# Designing a minibinder against an archaeal Hsp20 protein

The target was an Hsp20/alpha crystallin family protein from Euryarchaeota, or possibly one domain of it.

Target sequence: MIRRYYIITRDANHSFKENYWHINYCSCNNVEPLTEFNETKESLIATLDMPCVEKEKIEVTSEEKFIRVFAPTTKGFCFKRDINLPFSTYPEKVHATFKKGILVIEIPKKIKHFKVEIK

The starting design was a helical minibinder of 77 residues: SMRRIAQRMLRYIARNYDDDESSFVMLLLSIIAQAIQKSPPKESLEELIDKVLEKHAPPEKREKYRKILMEALKEVQ

A model of the two together, with the target as the first chain:
């Protein structure tokens, strides 16, 4: 999906704030970033190639089984990638670094160990 | 596959170039890879490159960008 947002309204009161969200749009040509996955016993590592992106404009959100990546480029395209995880993660422990147009996301797997007591 | 070649080209350009124009060339490769994924093309990668350059590159820069892309294509095959 490609979407651009334009900001048309000034922030004033409740009515203008609601209009601000509805009028604000960005028309963007969505591009899915080239993505590689590397799975270890403890983690899934996702590597996304996102050229023409400013680090501070990258949005990565995580849920227990879901990661969303969104990043506008400086060239009128937007990178968007949704990742459905085949395992549960700890969303607060998902870690991302961005360098030279490459985003690396480390997604830890939930690991449970129970010591069974023999009676 | 043609997507894997496009990704290798992108990584080659990232390693060997360090300017804003090369970043845009890398973005064009991402666009090509998405086009391949959506509809397996009958065209060669070279033909897809020419189509993307015609659509998205400024006319005065198309030859320069094409040279970078063809260099990368040669190096990763």
């Amino acid at each position: 999906m490609i979407r651009r947002y334009y900001i048309i309204t000034r922030d004033a009161n409740h009515s203008f704030k609601e209009n601000y969200w509805h009028i604000n749009y960005c028309s963007c040509n969505n591009v899915e970033p080239l993505t590689e996955f590397n799975e270890t016993k403890e983690s899934l590592i996702a590597t996304l190639d996102m050229p023409c992106v400013e680090k501070e404009k990258i949005e990565v959100t995580s849920e227990e089984k879901f990661i969303r990546v969104f990043a506008p480029t400086t060239k009128g395209f937007c990178f968007k990638r949704d990742i459905n995880l085949p395992f549960s993660t700890y969303p607060e422990k998902v870690h991302a670094t961005f360098k030279k147009g490459i985003l690396v996301i480390e997604i830890p797997k939930k690991i449970k160990h129970f010591k069974v007591e023999i009676k | 596959s043609m997507r894997r070649i496009a990704q290798r080209m992108l990584r080659y350009i990232a390693r060997n170039y360090d300017d804003d124009e090369s970043s845009f060339v890398m973005l064009l490769l991402s666009i090509i890879a998405q086009a391949i994924q959506k509809s397996p093309p009958k065209e060669s990668l070279e033909e897809l490159i020419d189509k993307v350059l015609e659509k998205h590159a400024p006319p005065e820069k198309r030859e320069k960008y094409r040279k970078i892309l063809m260099e990368a294509l040669k190096e990763v095959q």

The site spanned strands and loops of the target. It offered nonpolar side chains (V31, L34, P51, C52, F77 and F79), three acids (E32, E36 and D49) and the basic K75. The binder met it mainly through helices 1 and 2, with H56 contributing from helix 3.

All structures and binding effects described here were predicted, and none was measured. Each mutant was made from the best design so far, called the working design, and compared with it.

## 1. L27→R and Q34→Y

On binder helix 2, L27 lay against target C52, K75 and F79. Binder Q34 touched target V31 and hydrogen-bonded to the backbone of N30 and E32.

The mutant underperformed the starting design in silico and was dropped. The binder took a different pose, with R27 grazing target K75 and G76, and Y34 resting on target N29 and N30. Either a charge in a largely nonpolar patch or the lost hydrogen bonds could have been responsible.

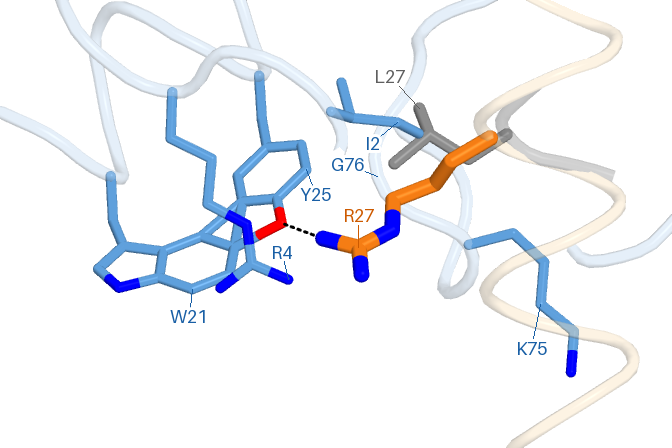
L27→R near target K75 and G76, with the old binder laid onto the new pose (old side chain gray, new one orange, target residues blue). The close-ups each come from a single predicted structure, whose polar contacts are dashed; some don't hold up in repeat predictions, and the text doesn't count them.

## 2. Q7→V and I31→D

Binder Q7, on helix 1, touched target L34, while I31, on helix 2, leaned on target F77.

This pair underperformed by a wide margin in silico, and no reliable pose emerged. Aspartate is costly to strip of water and probably suited the aromatic neighbor poorly, although V7 may have contributed.

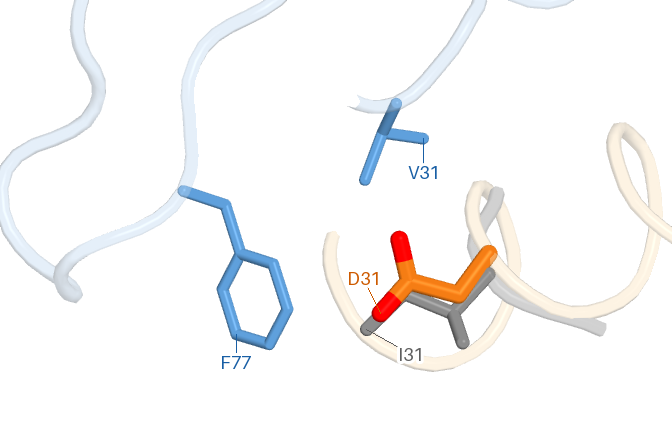
I31→D beside target V31 and F77, with the mutant laid onto the earlier pose.

## 3. Q37→R

Q37, on binder helix 2, only brushed target E32.

The single edit outperformed the starting design in silico, giving a new working design. R37 lay along target E32 and formed a salt bridge with it. Arginine's reach and positive charge likely turned a marginal contact into a useful one.

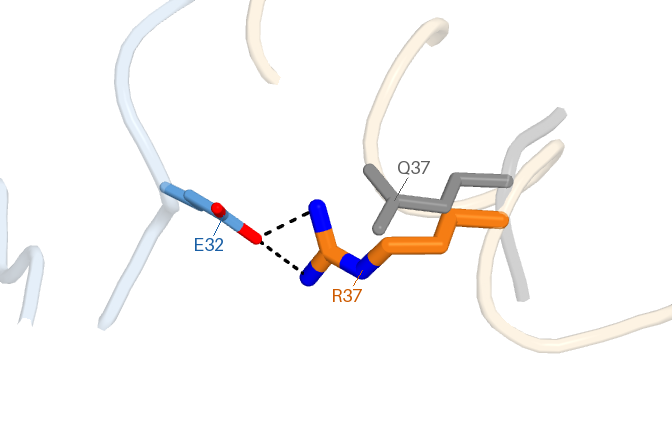
Q37→R beside target E32.

## 4. L10→K and M26→R

Binder L10, on helix 1, rested on target L34 and D49. M26, on helix 2, contacted target P51.

In silico, the mutant greatly outperformed the working design, and both edits were kept. Both new side chains preserved the old packing and added salt bridges, K10 to target E36 and R26 to target D49. Meanwhile, binder R11 lost its bridge and packing with D49, and binder S30 eased off target F79. Better pairing with the target's acids plausibly outweighed those losses, but the credit could not be divided.

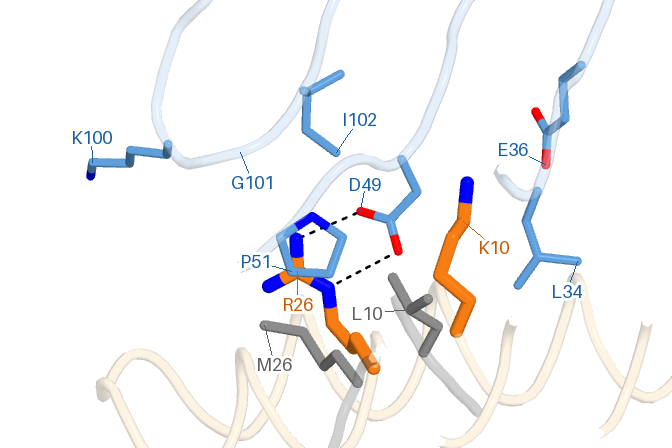
L10→K and M26→R among target L34, E36, D49 and P51.

## 5. R26→Y and S30→Y

Binder R26 paired with target D49 and touched P51. One turn along helix 2, S30 sat loosely among target V31, E32, P33, L34, D49 and F79.

The two tyrosines underperformed severely in silico and were discarded. The binder could not be placed with confidence. One edit removed the charge that paired with target D49, and the other may have demanded more room than the interface offered.

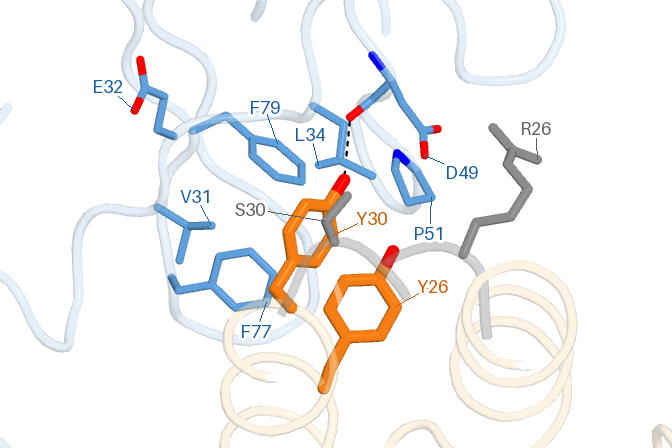
R26→Y and S30→Y with target V31, L34, D49, P51 and F79.

## 6. K10→A and S30→A

Binder K10 touched target L34 and D49 and bridged to E36, whereas binder S30 still made only glancing contacts.

With two alanines, the mutant outperformed the working design in silico and replaced it. A10 skimmed target L34 and D49, and A30 skimmed target V31, E32, L34 and F79. These contacts did not explain the gain, though alanine's preference for helices may have helped. The K10 salt bridge was evidently dispensable in this combination.

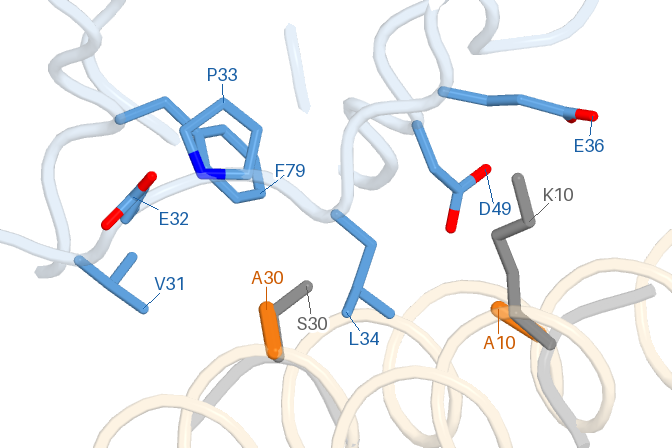
K10→A and S30→A with target V31, L34, E36, D49 and F79.

## 7. A6→I and R26→F

A6, on binder helix 1, just reached target L34. Binder R26 held its contacts with target D49 and P51.

The result fell far short, underperforming in silico and yielding no dependable pose. Like tyrosine, phenylalanine could not form a salt bridge to target D49. That was a likely cause, although the effect of I6 was not isolated.

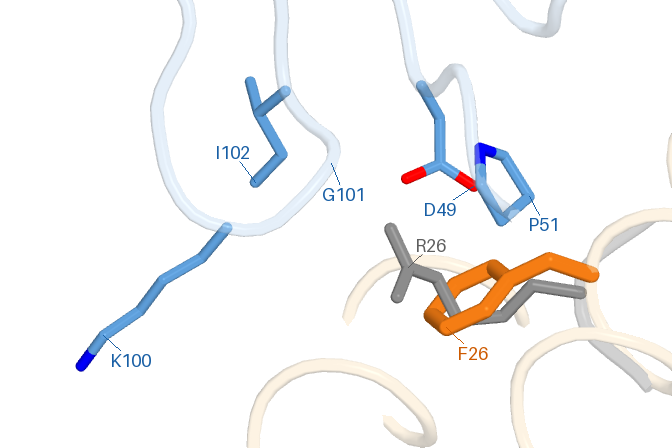
R26→F near target D49 and P51, with the mutant laid onto the earlier pose.

## 8. R3→K and A10→E

On helix 1, binder R3 formed a salt bridge with target E32 but also lay near the like-charged target R81. Binder A10 lightly touched target L34 and D49.

This mutant underperformed heavily in silico. K3 made no lasting target contact, while E10 pressed against target L34 and D49, bringing two carboxylates together. Their repulsion probably hurt, and so might the lost bridge to target E32.

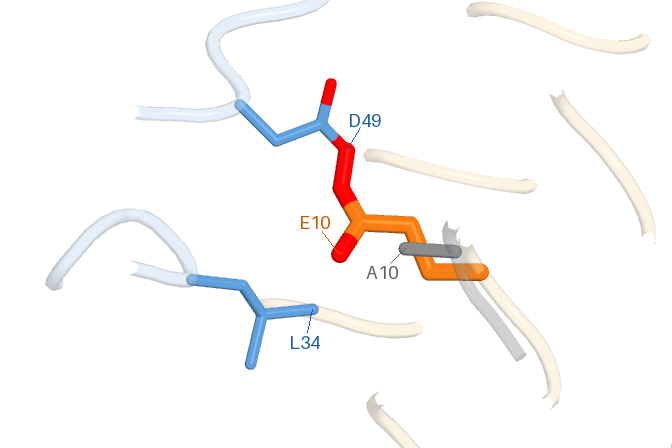
A10→E beside target L34 and D49.

## 9. Q7→L and L29→F

Binder Q7 lay on target L34 and hydrogen-bonded to the backbone of T35. L29, on binder helix 2, scarcely reached target L34.

Together the edits underperformed markedly in silico. Packing nevertheless increased: binder L7, F29 and A6 all met target L34, L7 also met target E36, and A10 met target D49. Extra packing apparently could not offset the missing hydrogen bond or the cost of accommodating F29.

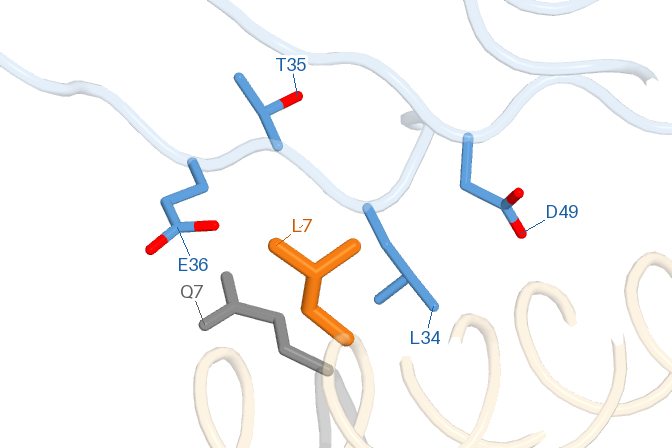
Q7→L with target L34, T35, E36 and D49.

## 10. L27→H and R37→Y

Binder L27 nestled among target C52, T73, K75, F77 and F79, and binder R37 paired with target E32.

The working design far outperformed this mutant in silico. With no trustworthy pose, the reason remained uncertain. Polar histidine may have fitted leucine's largely nonpolar surroundings badly, and tyrosine gave up the charge facing target E32.

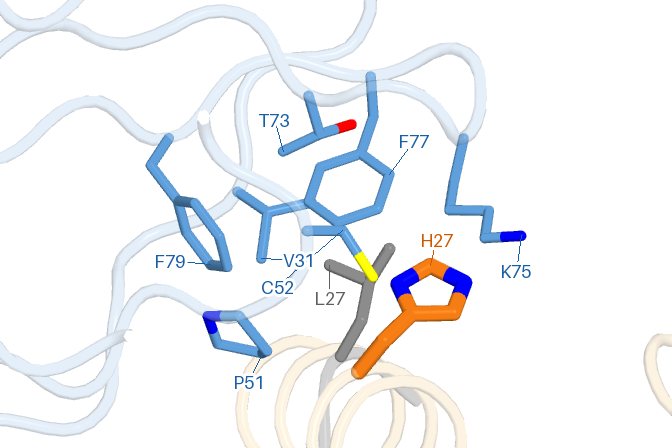
L27→H among target C52, T73, K75, F77 and F79.

## 11. F24→I and A30→L

On helix 2, binder F24 rested against target K75, while A30 lay just within reach of target V31, E32, L34 and F79.

In silico the pair underperformed by a large margin. L30 packed against target V31 and F79, I24 only grazed target K75, and the pose shifted. Helix 1 gained contacts with target T47, D49 and I102, but binder L27 lost target K75 and F79, and binder I31 lost target F77. Bulk at position 30 may have levered helix 2 out of place, consistent with the earlier tyrosine.

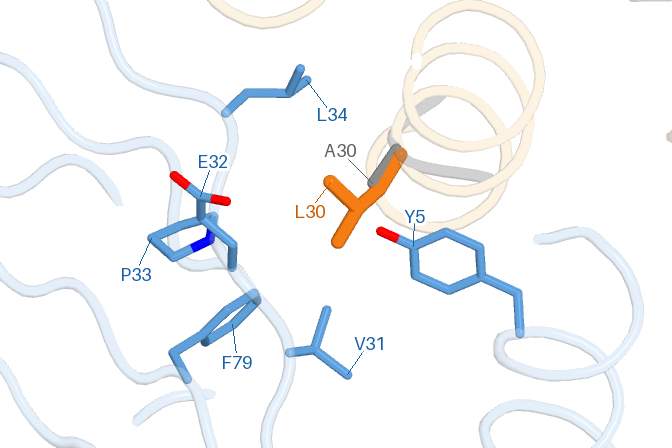
A30→L near target V31, L34 and F79, with the old binder laid onto the new pose.

## 12. S23→D and R37→G

S23, on binder helix 2, brushed target P51 and C52. Binder R37 still bridged to target E32.

The mutant roughly matched the working design in silico and was not adopted. D23 remained peripheral, G37 had no steady partner, and binder I31 gained packing with target V31. Either the R37 bridge mattered little by this stage or other changes compensated for its loss.

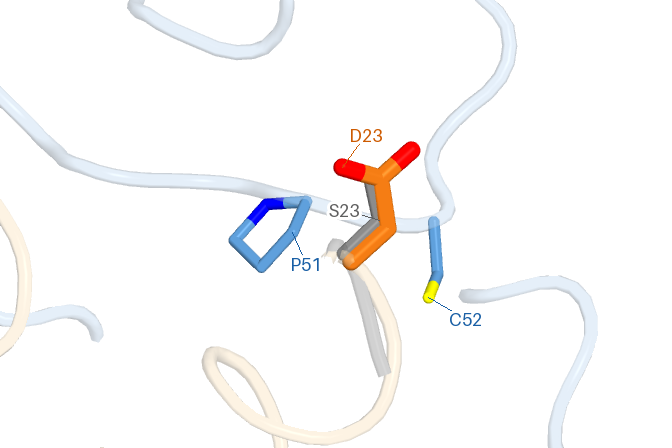
S23→D beside target P51 and C52.

## 13. A6→V and Q7→K

Binder A6 made slight contact with target L34. Its neighbor Q7 packed there and hydrogen-bonded to the target's T35 backbone.

These edits outperformed the working design in silico and were carried forward. V6 now packed against target L34, and K7 retained both of glutamine's interactions. Fuller coverage of L34 with the hydrogen bond intact was a plausible reason, though lysine's charge may also have suited this acidic region.

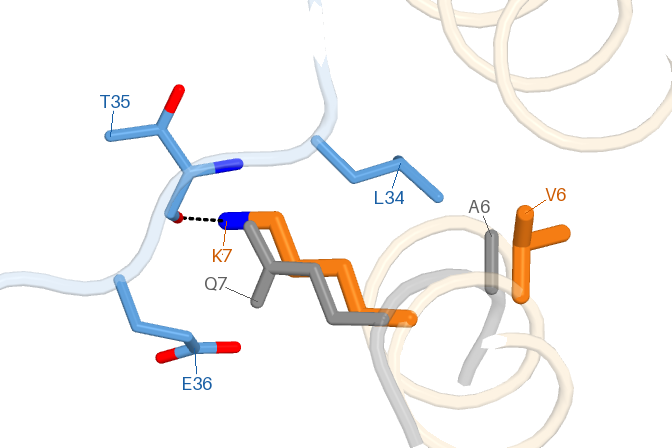
A6→V and Q7→K with target L34, T35 and E36.

## 14. A10→L and F24→S

Binder A10 skimmed target L34 and D49, and the ring of binder F24 lay on target K75.

The mutant underperformed in silico, leaving the working design unchanged. The restored L10 packed against target L34 and D49, and binder A33 also met L34, but S24 hardly reached target C52 and K75. Losing the ring may have cost more than leucine returned, or alanine may simply have suited position 10 better.

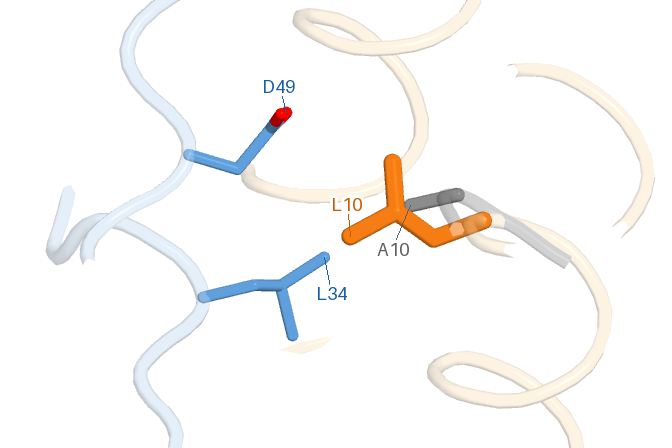
A10→L beside target L34 and D49.

## 15. R26→K and Q34→A

Binder R26 bridged to target D49 and touched P51. Binder Q34 contacted target V31 and hydrogen-bonded to the backbone of N30 and E32.

This combination strongly underperformed in silico. K26 stayed on target P51 but formed no salt bridge, so positive charge alone did not reproduce arginine's contacts. A34 lost the hydrogen bonds, and binder R37 came near the like-charged target R81. Losing two polar anchors at once probably explained much of the decline.

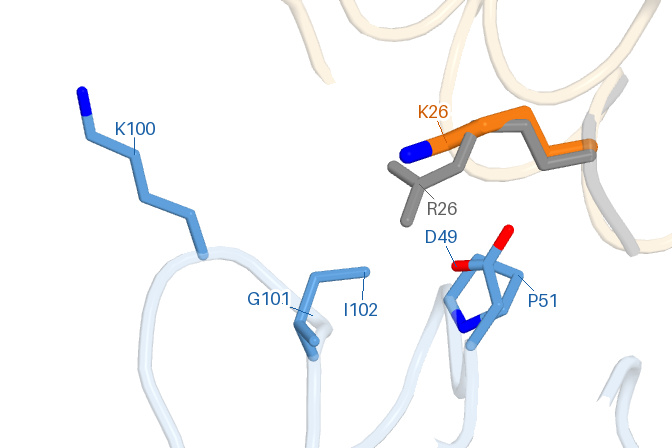
R26→K near target D49 and P51.

## 16. F24→Y and L27→F

Binder F24 touched target K75, while binder L27 fitted among target C52, K75, F77 and F79.

The larger side chains underperformed in silico and were not kept. Y24 held on to target K75, but F27 lacked leucine's contact with target C52, and binder I31 lost target F77. Shape therefore seemed to matter at position 27 alongside hydrophobicity, although Y24 could have contributed.

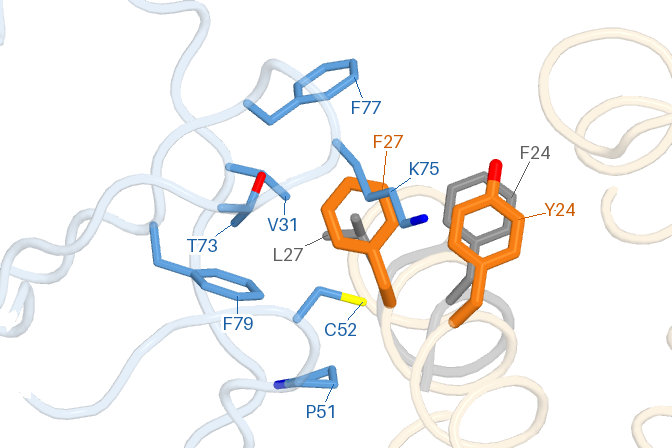
F24→Y and L27→F among target C52, K75, F77 and F79.

## The final design and what the target wanted

The best design was mutant 13: SMRRIVKRMARYIARNYDDDESSFVRLLLAIIAQAIRKSPPKESLEELIDKVLEKHAPPEKREKYRKILMEALKEVQ

It carried A6→V, Q7→K, L10→A, M26→R, S30→A and Q37→R relative to the start, which it far outperformed in silico. Its interface was predicted with confidence.

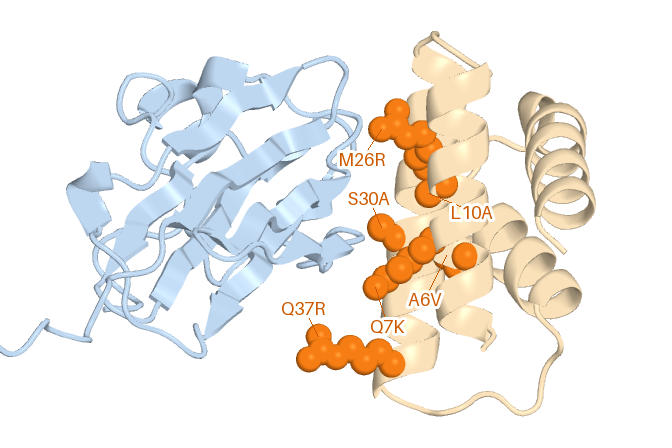
The final complex, with the target pale blue, the binder pale orange and side chains that differ from the start as orange spheres.

Because most edits came in pairs, preferences at single positions remained inferences. The predictions favored a nonpolar face on binder helix 2: L27 among target C52, K75, F77 and F79, F24 against target K75, and I31 joining binder H56 on target F77. On helix 1, they favored V6 and K7 over target L34, with K7 hydrogen-bonding to the target's T35 backbone.

Around this packing, the predictions favored binder Q34 for hydrogen bonds to the target's N30 and E32 backbone, and arginines opposite the acids. Binder R26 paired with target D49, R11 with E36 and, less critically, R37 with E32. Small alanines suited binder positions 10 and 30.

The predictions disfavored mutants with acids at binder positions 10 or 31, bulk at 30, polar or aromatic replacements for L27, or substitutes for R26 and Q34. Added packing did not improve predicted binding when it came at the expense of these central contacts.